A binder for this site on a putative bacterial PIN family toxin has two kinds of chemistry to satisfy. The mostly helical surface presents leucine, isoleucine, valine and phenylalanine side chains that invite burial, alongside lysines and acidic residues that need water or a polar partner. The problem is to cover the first set while accommodating the second.

The target sequence: MKVVIDTNVIISAALGSQTCSEVILIAIKNAQIIEPNIVSVELSRFCEKLERKQQSDDKIKKIKNFFAVFLSFCVLKNPKKILNLSTDKPDNLFLSLSLEENAVYVTGDKNALAFAKENKIKATSPVDFMKKNN

The starting design, a 65-residue minibinder: SSSSDKLIEEVVLRFIVILKRRLKENGDPERLKELISFYKREAASEDVSEDQAEFAKKIIKILES

Computed backbone of the complex, before any changes:
Amino acid sequence: MKVVIDTNVIISAALGSQTCSEVILIAIKNAQIIEPNIVSVELSRFCEKLERKQQSDDKIKKIKNFFAVFLSFCVLKNPKKILNLSTDKPDNLFLSLSLEENAVYVTGDKNALAFAKENKIKATSPVDFMKKNN
Amino acid sequence: SSSSDKLIEEVVLRFIVILKRRLKENGDPERLKELISFYKREAASEDVSEDQAEFAKKIIKILES
Repeated sequence: MKVVIDTNVIISAALGSQTCSEVILIAIKNAQIIEPNIVSVELSRFCEKLERKQQSDDKIKKIKNFFAVFLSFCVLKNPKKILNLSTDKPDNLFLSLSLEENAVYVTGDKNALAFAKENKIKATSPVDFMKKNN
Repeated sequence: SSSSDKLIEEVVLRFIVILKRRLKENGDPERLKELISFYKREAASEDVSEDQAEFAKKIIKILES
């Protein structure tokens, strides 16, 4: 199976979410993880935010290491066509890639789940992913 | 908290087990050597805490097993 994982699911796992961590572990074992190149930019921006908030150096290094190891499992590619589904564009790259790859988009964002449903893109929440793939 | 930090570390160690298997199966000894070298430098660095050095040593142990 192919999956595209929302940046916020990756961040939540790195911050200690048990559900999001288990989603990623199942995906690493059983799926091809595909991500748009912007995912690495978004993860870097999150780390810069933590640095500006003067989060512990140890904590930031653990999170950076989590992201680096996660990214080593990913196929990084951009969608050939970007869907113009709404004026709020943060998810268009992830949704477009998910459609092109026939992948399941994993996100906790209810707006993104609704957009995926409206456009016949396979999508699921982290909780529902765990129910289907436990 | 320290329990959240231990969960993150356990998850990363599980990632490393899977990654080592893939690098061995794909016959990529250069990537495996580069990864071991990186964590050996982390473990020996004076710029990292004792906890970070200890964590890097756990990763090295998996990669070299």

All structures and binding effects here are computed predictions, not measurements. Each mutant makes one change to the binder and is compared with the parent sequence, meaning the best design so far.

## Methionine at 22

The predicted outcome of methionine in place of Arg22 is a loss of binding. The arginine, on the binder's first helix, rests against target Phe73 and hydrogen bonds to the backbone of target Ile28. Methionine keeps the ring contact but has no side-chain donor, which probably explains the loss. Arg22 stays.

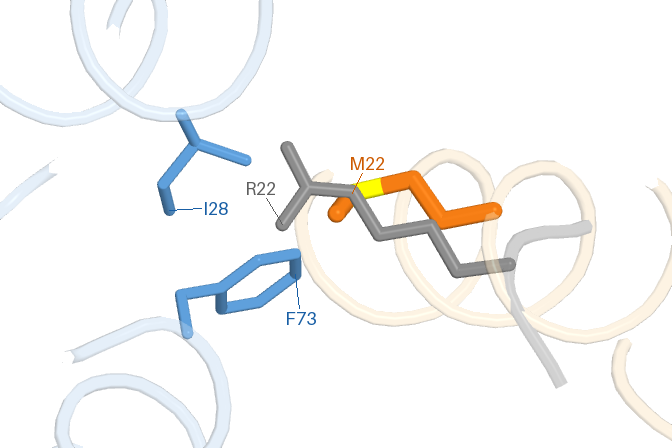
Methionine in place of Arg22 near target Ile28 and Phe73, with the old side chain gray, the new one orange and target residues blue. These views use one predicted model apiece and draw its polar contacts as dashes; the text follows the consensus of the predictions, so the two can differ.

## Glutamine at 5

With glutamine in place of Asp5, the binder is predicted to keep its affinity. Early in the first helix, a salt bridge to target Lys59 gives way to glancing contacts with target Ser56, Lys59 and Lys62. The charge pair seems dispensable, but with nothing gained, Asp5 remains.

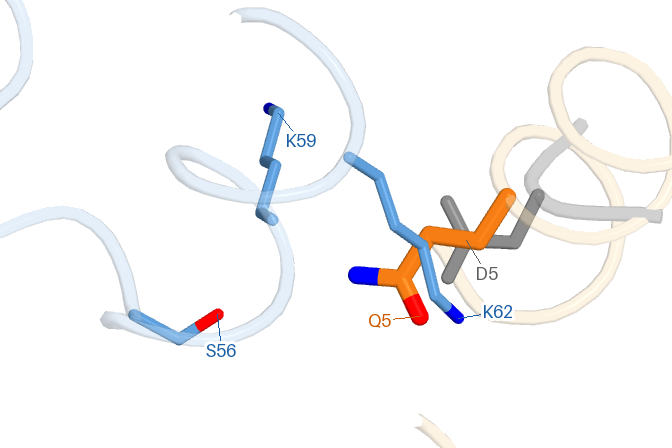
Glutamine in place of Asp5, with target Ser56, Lys59 and Lys62.

## Serine at 47

Serine in place of Asp47 is neutral for modelled binding. This loop aspartate only grazes target Lys61, and serine finds no lasting partner, so there is apparently little to lose. The parent sequence stands.

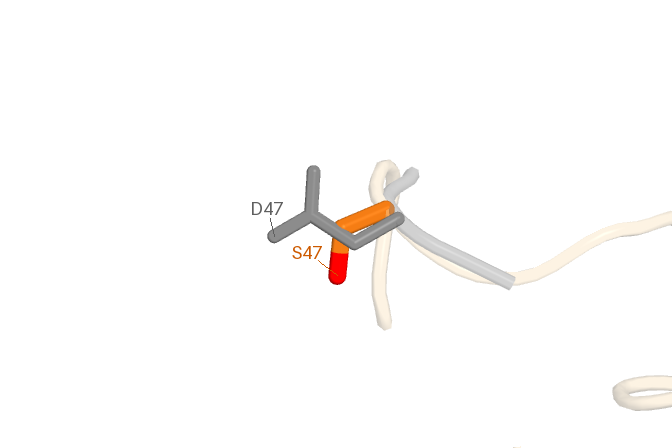
Serine in place of Asp47, with no target residue close enough to draw.

## Phenylalanine at 12

Phenylalanine in place of Val12 is likely a major setback for predicted binding. Valine sits against target Phe66 from the first helix, while the mutant has no reliable bound arrangement. A ring may be too bulky for this space, and Val12 is kept.

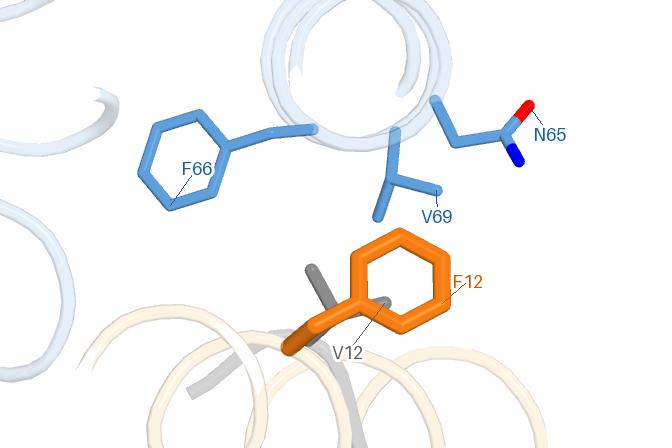
Phenylalanine in place of Val12, with target Asn65, Phe66 and Val69.

## Lysine at 19

It would seem that lysine in place of Leu19 leaves predicted affinity higher. Leucine, on the first helix, touches only target Phe73. Lysine keeps that contact and adds hydrogen bonds to the side chain and backbone of target Ser72, while binder Ser4 gains one to target Lys59. A hydrocarbon stem with a polar tip plausibly suits this edge of the nonpolar patch. Lys19 joins the parent sequence.

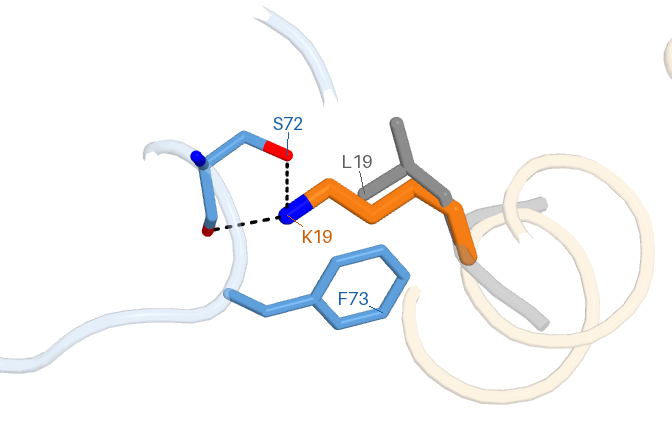
Lysine in place of Leu19, with target Ser72 and Phe73.

## Arginine at 19

With arginine in place of Lys19, interaction with the target is expected to be strongly disfavoured. Arginine lies against target Ser72 and Phe73, but both hydrogen bonds to the serine disappear, as does binder Ser4's to target Lys59. The charge is the same, so the reach and shape of the tip probably matter. Lys19 stays.

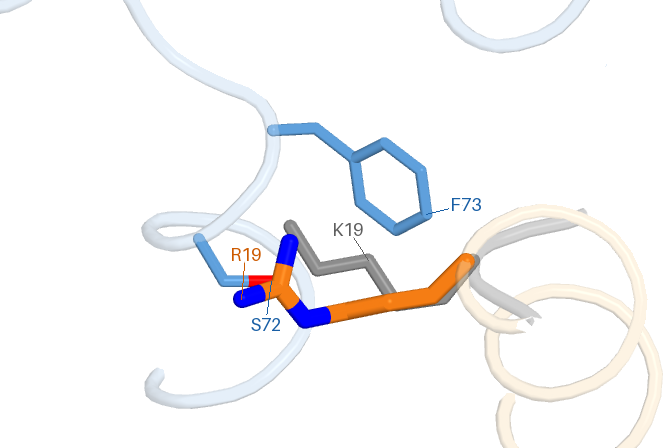
Arginine in place of Lys19, with target Ser72 and Phe73.

## Methionine at 18

Methionine in place of Ile18 brings no real change in computed binding. Both side chains reach from the first helix to target Ile28 and Phe73, though only isoleucine also meets target Lys29. Covering the nonpolar pair may be enough. Ile18 is retained.

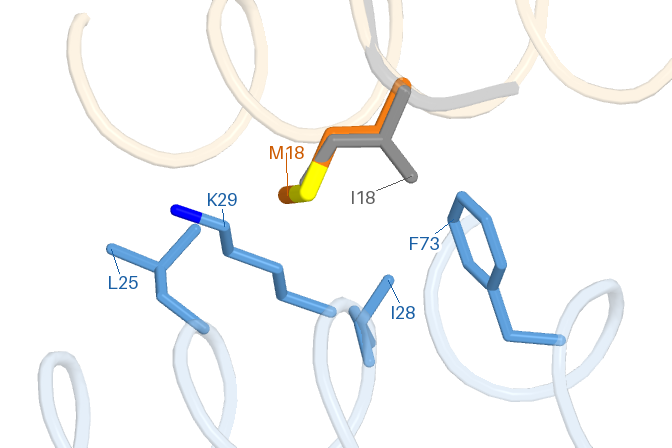
Methionine in place of Ile18, with target Leu25, Ile28, Lys29 and Phe73.

## Valine at 19

The mutant with valine in place of Lys19 loses much of its predicted affinity. No trustworthy complex emerges, so its contacts cannot be read. Valine is short, lacks a donor for target Ser72 and is less comfortable in a helix, any of which could contribute. The change is dropped.

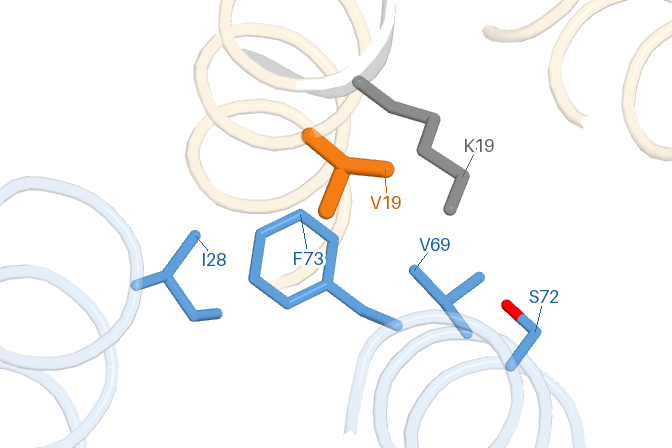
Valine in place of Lys19, with target Ile28, Val69, Ser72 and Phe73.

## Asparagine at 52

Asparagine in place of Gln52 helps modelled binding. On the third helix, glutamine leans against target Asp58 and Lys61. Asparagine, one carbon shorter, hydrogen bonds to the backbone and side chain of Asp58 and to target Lys62, suggesting a better-placed amide. Target Lys61 also gains a salt bridge with binder Glu42 and a contact with binder Val48, while losing a hydrogen bond to binder Asp47's backbone. Asn52 is carried forward.

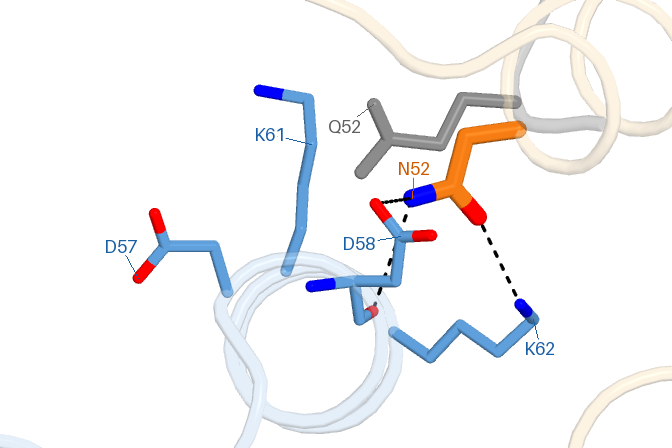
Asparagine in place of Gln52, with target Asp57, Asp58, Lys61 and Lys62.

## Tyrosine at 19

Tyrosine in place of Lys19 looks like a large setback in the predictions. The ring touches target Ser72 and Phe73 but makes neither of lysine's hydrogen bonds. Farther away, binder Asn52 loses its bond to the backbone of target Asp58, and binder Val48 leaves target Lys61. As with arginine, contact alone seems a poor substitute for bonding to the serine. Lys19 remains.

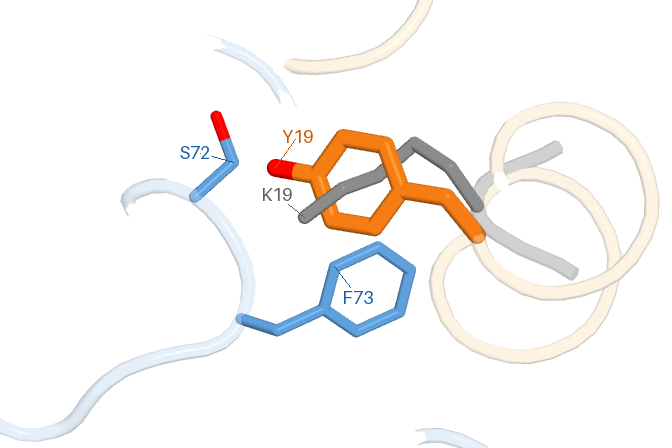
Tyrosine in place of Lys19, with target Ser72 and Phe73.

## Serine at 42

Serine in place of Glu42 appears to leave predicted affinity where it was. The second helix gives up its salt bridge to target Lys61, and serine makes no steady contact instead. Surface charge pairs often contribute little because water competes for both partners, which may apply here. Glu42 stays.

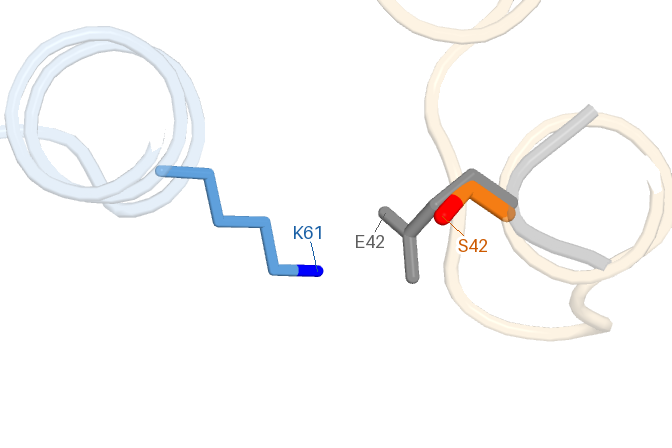
Serine in place of Glu42, with target Lys61.

## Methionine at 15

With methionine in place of Phe15, interaction with the target is predicted to be favoured. Midway along the first helix, phenylalanine meets target Ile24, Leu25, Ile28, Phe66 and Val69. Methionine gives up Ile24 and Leu25, keeps the rest and reaches target Phe70. A flexible nonpolar chain may follow this surface better than a rigid ring. Met15 enters the parent sequence.

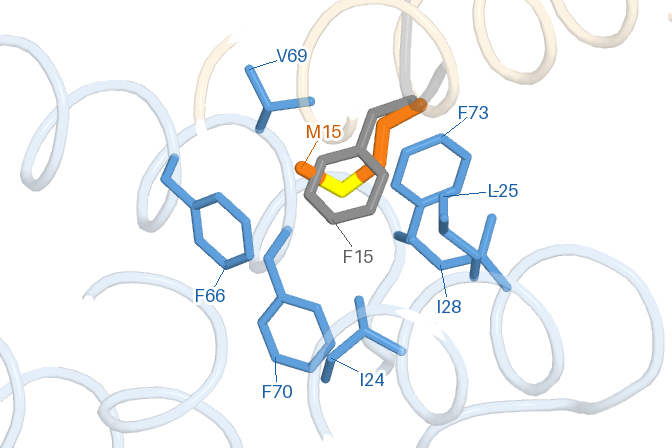
Methionine in place of Phe15, with target Ile24, Leu25, Ile28, Phe66, Val69, Phe70 and Phe73.

## Arginine at 15

The computed outcome of arginine in place of Met15 is a large loss of binding, with no dependable docked structure. Arginine is also long and flexible, but it would put a charge among methionine's nonpolar neighbours, probably at a steep cost in lost hydration. Met15 is kept.

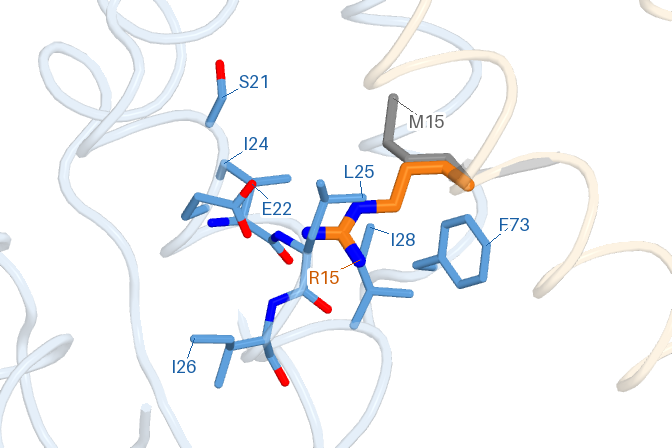
Arginine in place of Met15, laid onto the earlier design's pose, with target Ser21, Glu22, Ile24, Leu25, Ile26, Ile28 and Phe73.

## Leucine at 11

The mutant with leucine in place of Val11 keeps its predicted affinity. Either side chain on the first helix meets target Ser21, Leu25 and Phe66, so there seems to be room for an extra carbon but no reward. Val11 stays.

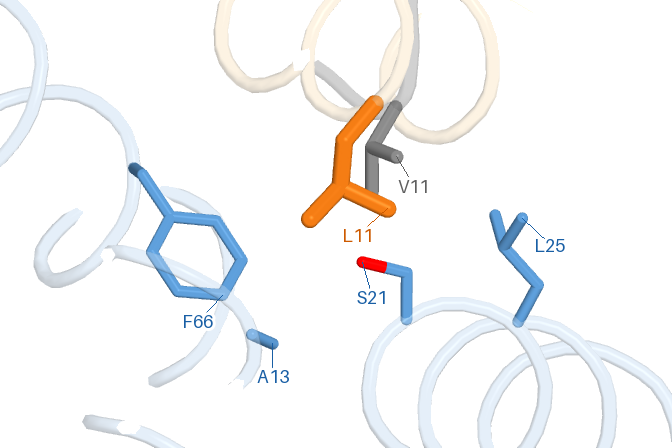
Leucine in place of Val11, with target Ala13, Ser21, Leu25 and Phe66.

## Alanine at 45

Alanine in place of Ser45 is neutral for computed binding. Neither residue holds a contact with the target from this loop, and the shifts around binder Val48 and Asn52 have no evident net effect. The parent sequence is unchanged.

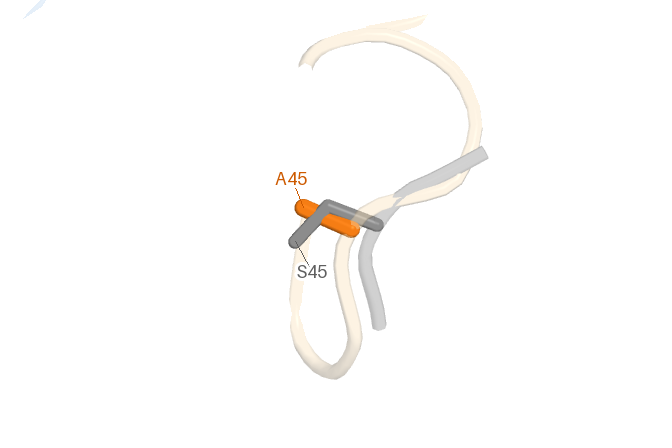
Alanine in place of Ser45, with no target residue near enough to draw.

## Leucine at 8

Leucine in place of Ile8 is likely a wash for predicted binding. This first-helix position trades contact with target Ala14 for target Lys62, Ile63 and Phe66, while binder Asn52 loses its hydrogen bond to Lys62. Touching more residues need not mean a better fit, and Ile8 remains.

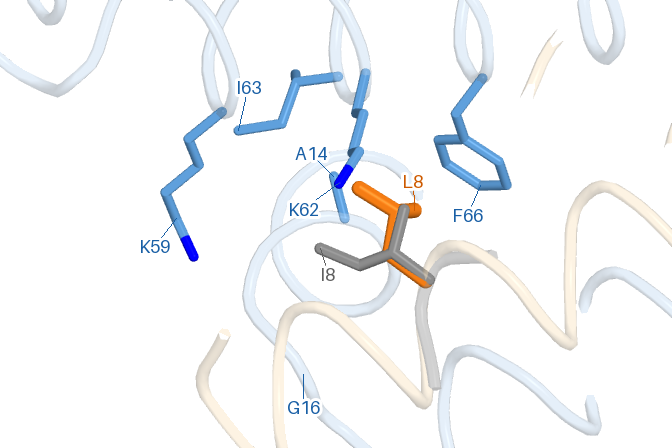
Leucine in place of Ile8, with target Ala14, Gly16, Lys59, Lys62, Ile63 and Phe66.

## Valine at 15

Valine in place of Met15 would seem to leave modelled affinity much lower. It keeps target Ile28 and Val69 and picks up Phe73, but loses Phe66 and Phe70. Binder Val11 also leaves target Leu25, and binder Lys19 loses its bond to the backbone of target Ser72. Valine is probably too short to fill this space, and Met15 stays.

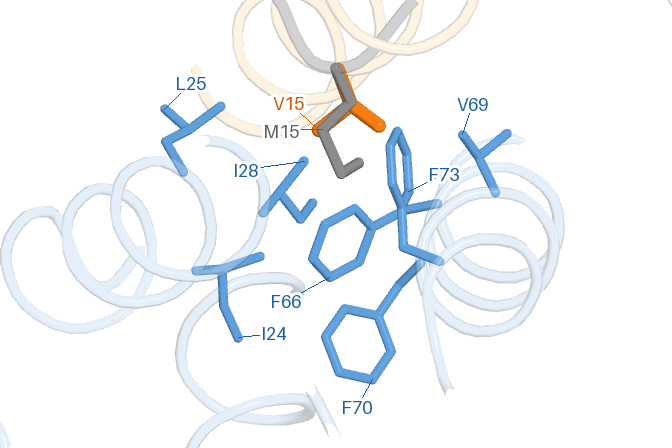
Valine in place of Met15, with target Ile24, Leu25, Ile28, Phe66, Val69, Phe70 and Phe73.

## What the target wants

The best design overall carries Met15, Lys19 and Asn52. It is predicted to bind far better than the starting design, with a confidently modelled interface.

Its sequence: SSSSDKLIEEVVLRMIVIKKRRLKENGDPERLKELISFYKREAASEDVSEDNAEFAKKIIKILES

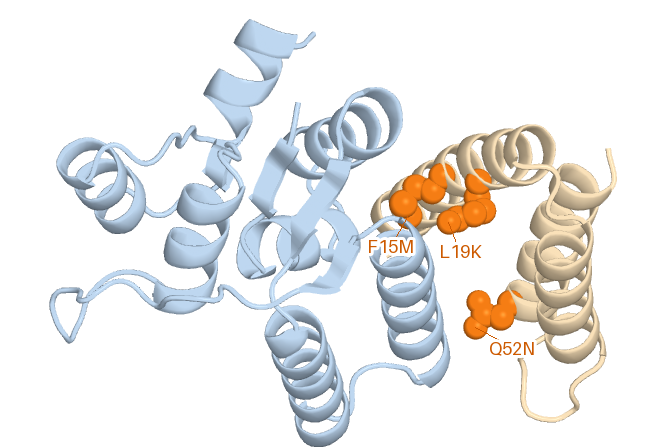
The final complex, with the target pale blue, the binder pale orange and side chains that differ from the start as orange spheres.

The predictions favor a first helix that lays nonpolar side chains across the target patch running from Leu25 and Ile28 to Phe66, Val69, Phe70 and Phe73. Binder position 15 does best with long, flexible methionine, less well with phenylalanine and poorly with valine or arginine. Position 12 prefers compact valine to phenylalanine, while positions 8, 11 and 18 tolerate the similar nonpolar residues tried.

Around that patch, the predictions favor precisely placed hydrogen bonds: binder Lys19 to target Ser72, binder Arg22 to the backbone of target Ile28, and binder Asn52 to target Asp58. The salt bridges from binder Asp5 and Glu42 appear individually dispensable, and loop positions 45 and 47 matter little in these mutants. The changes to avoid are those that crowd, underfill or charge the nonpolar centre, and those that remove the hydrogen bonds at 19 and 22, even when the replacement still touches the target.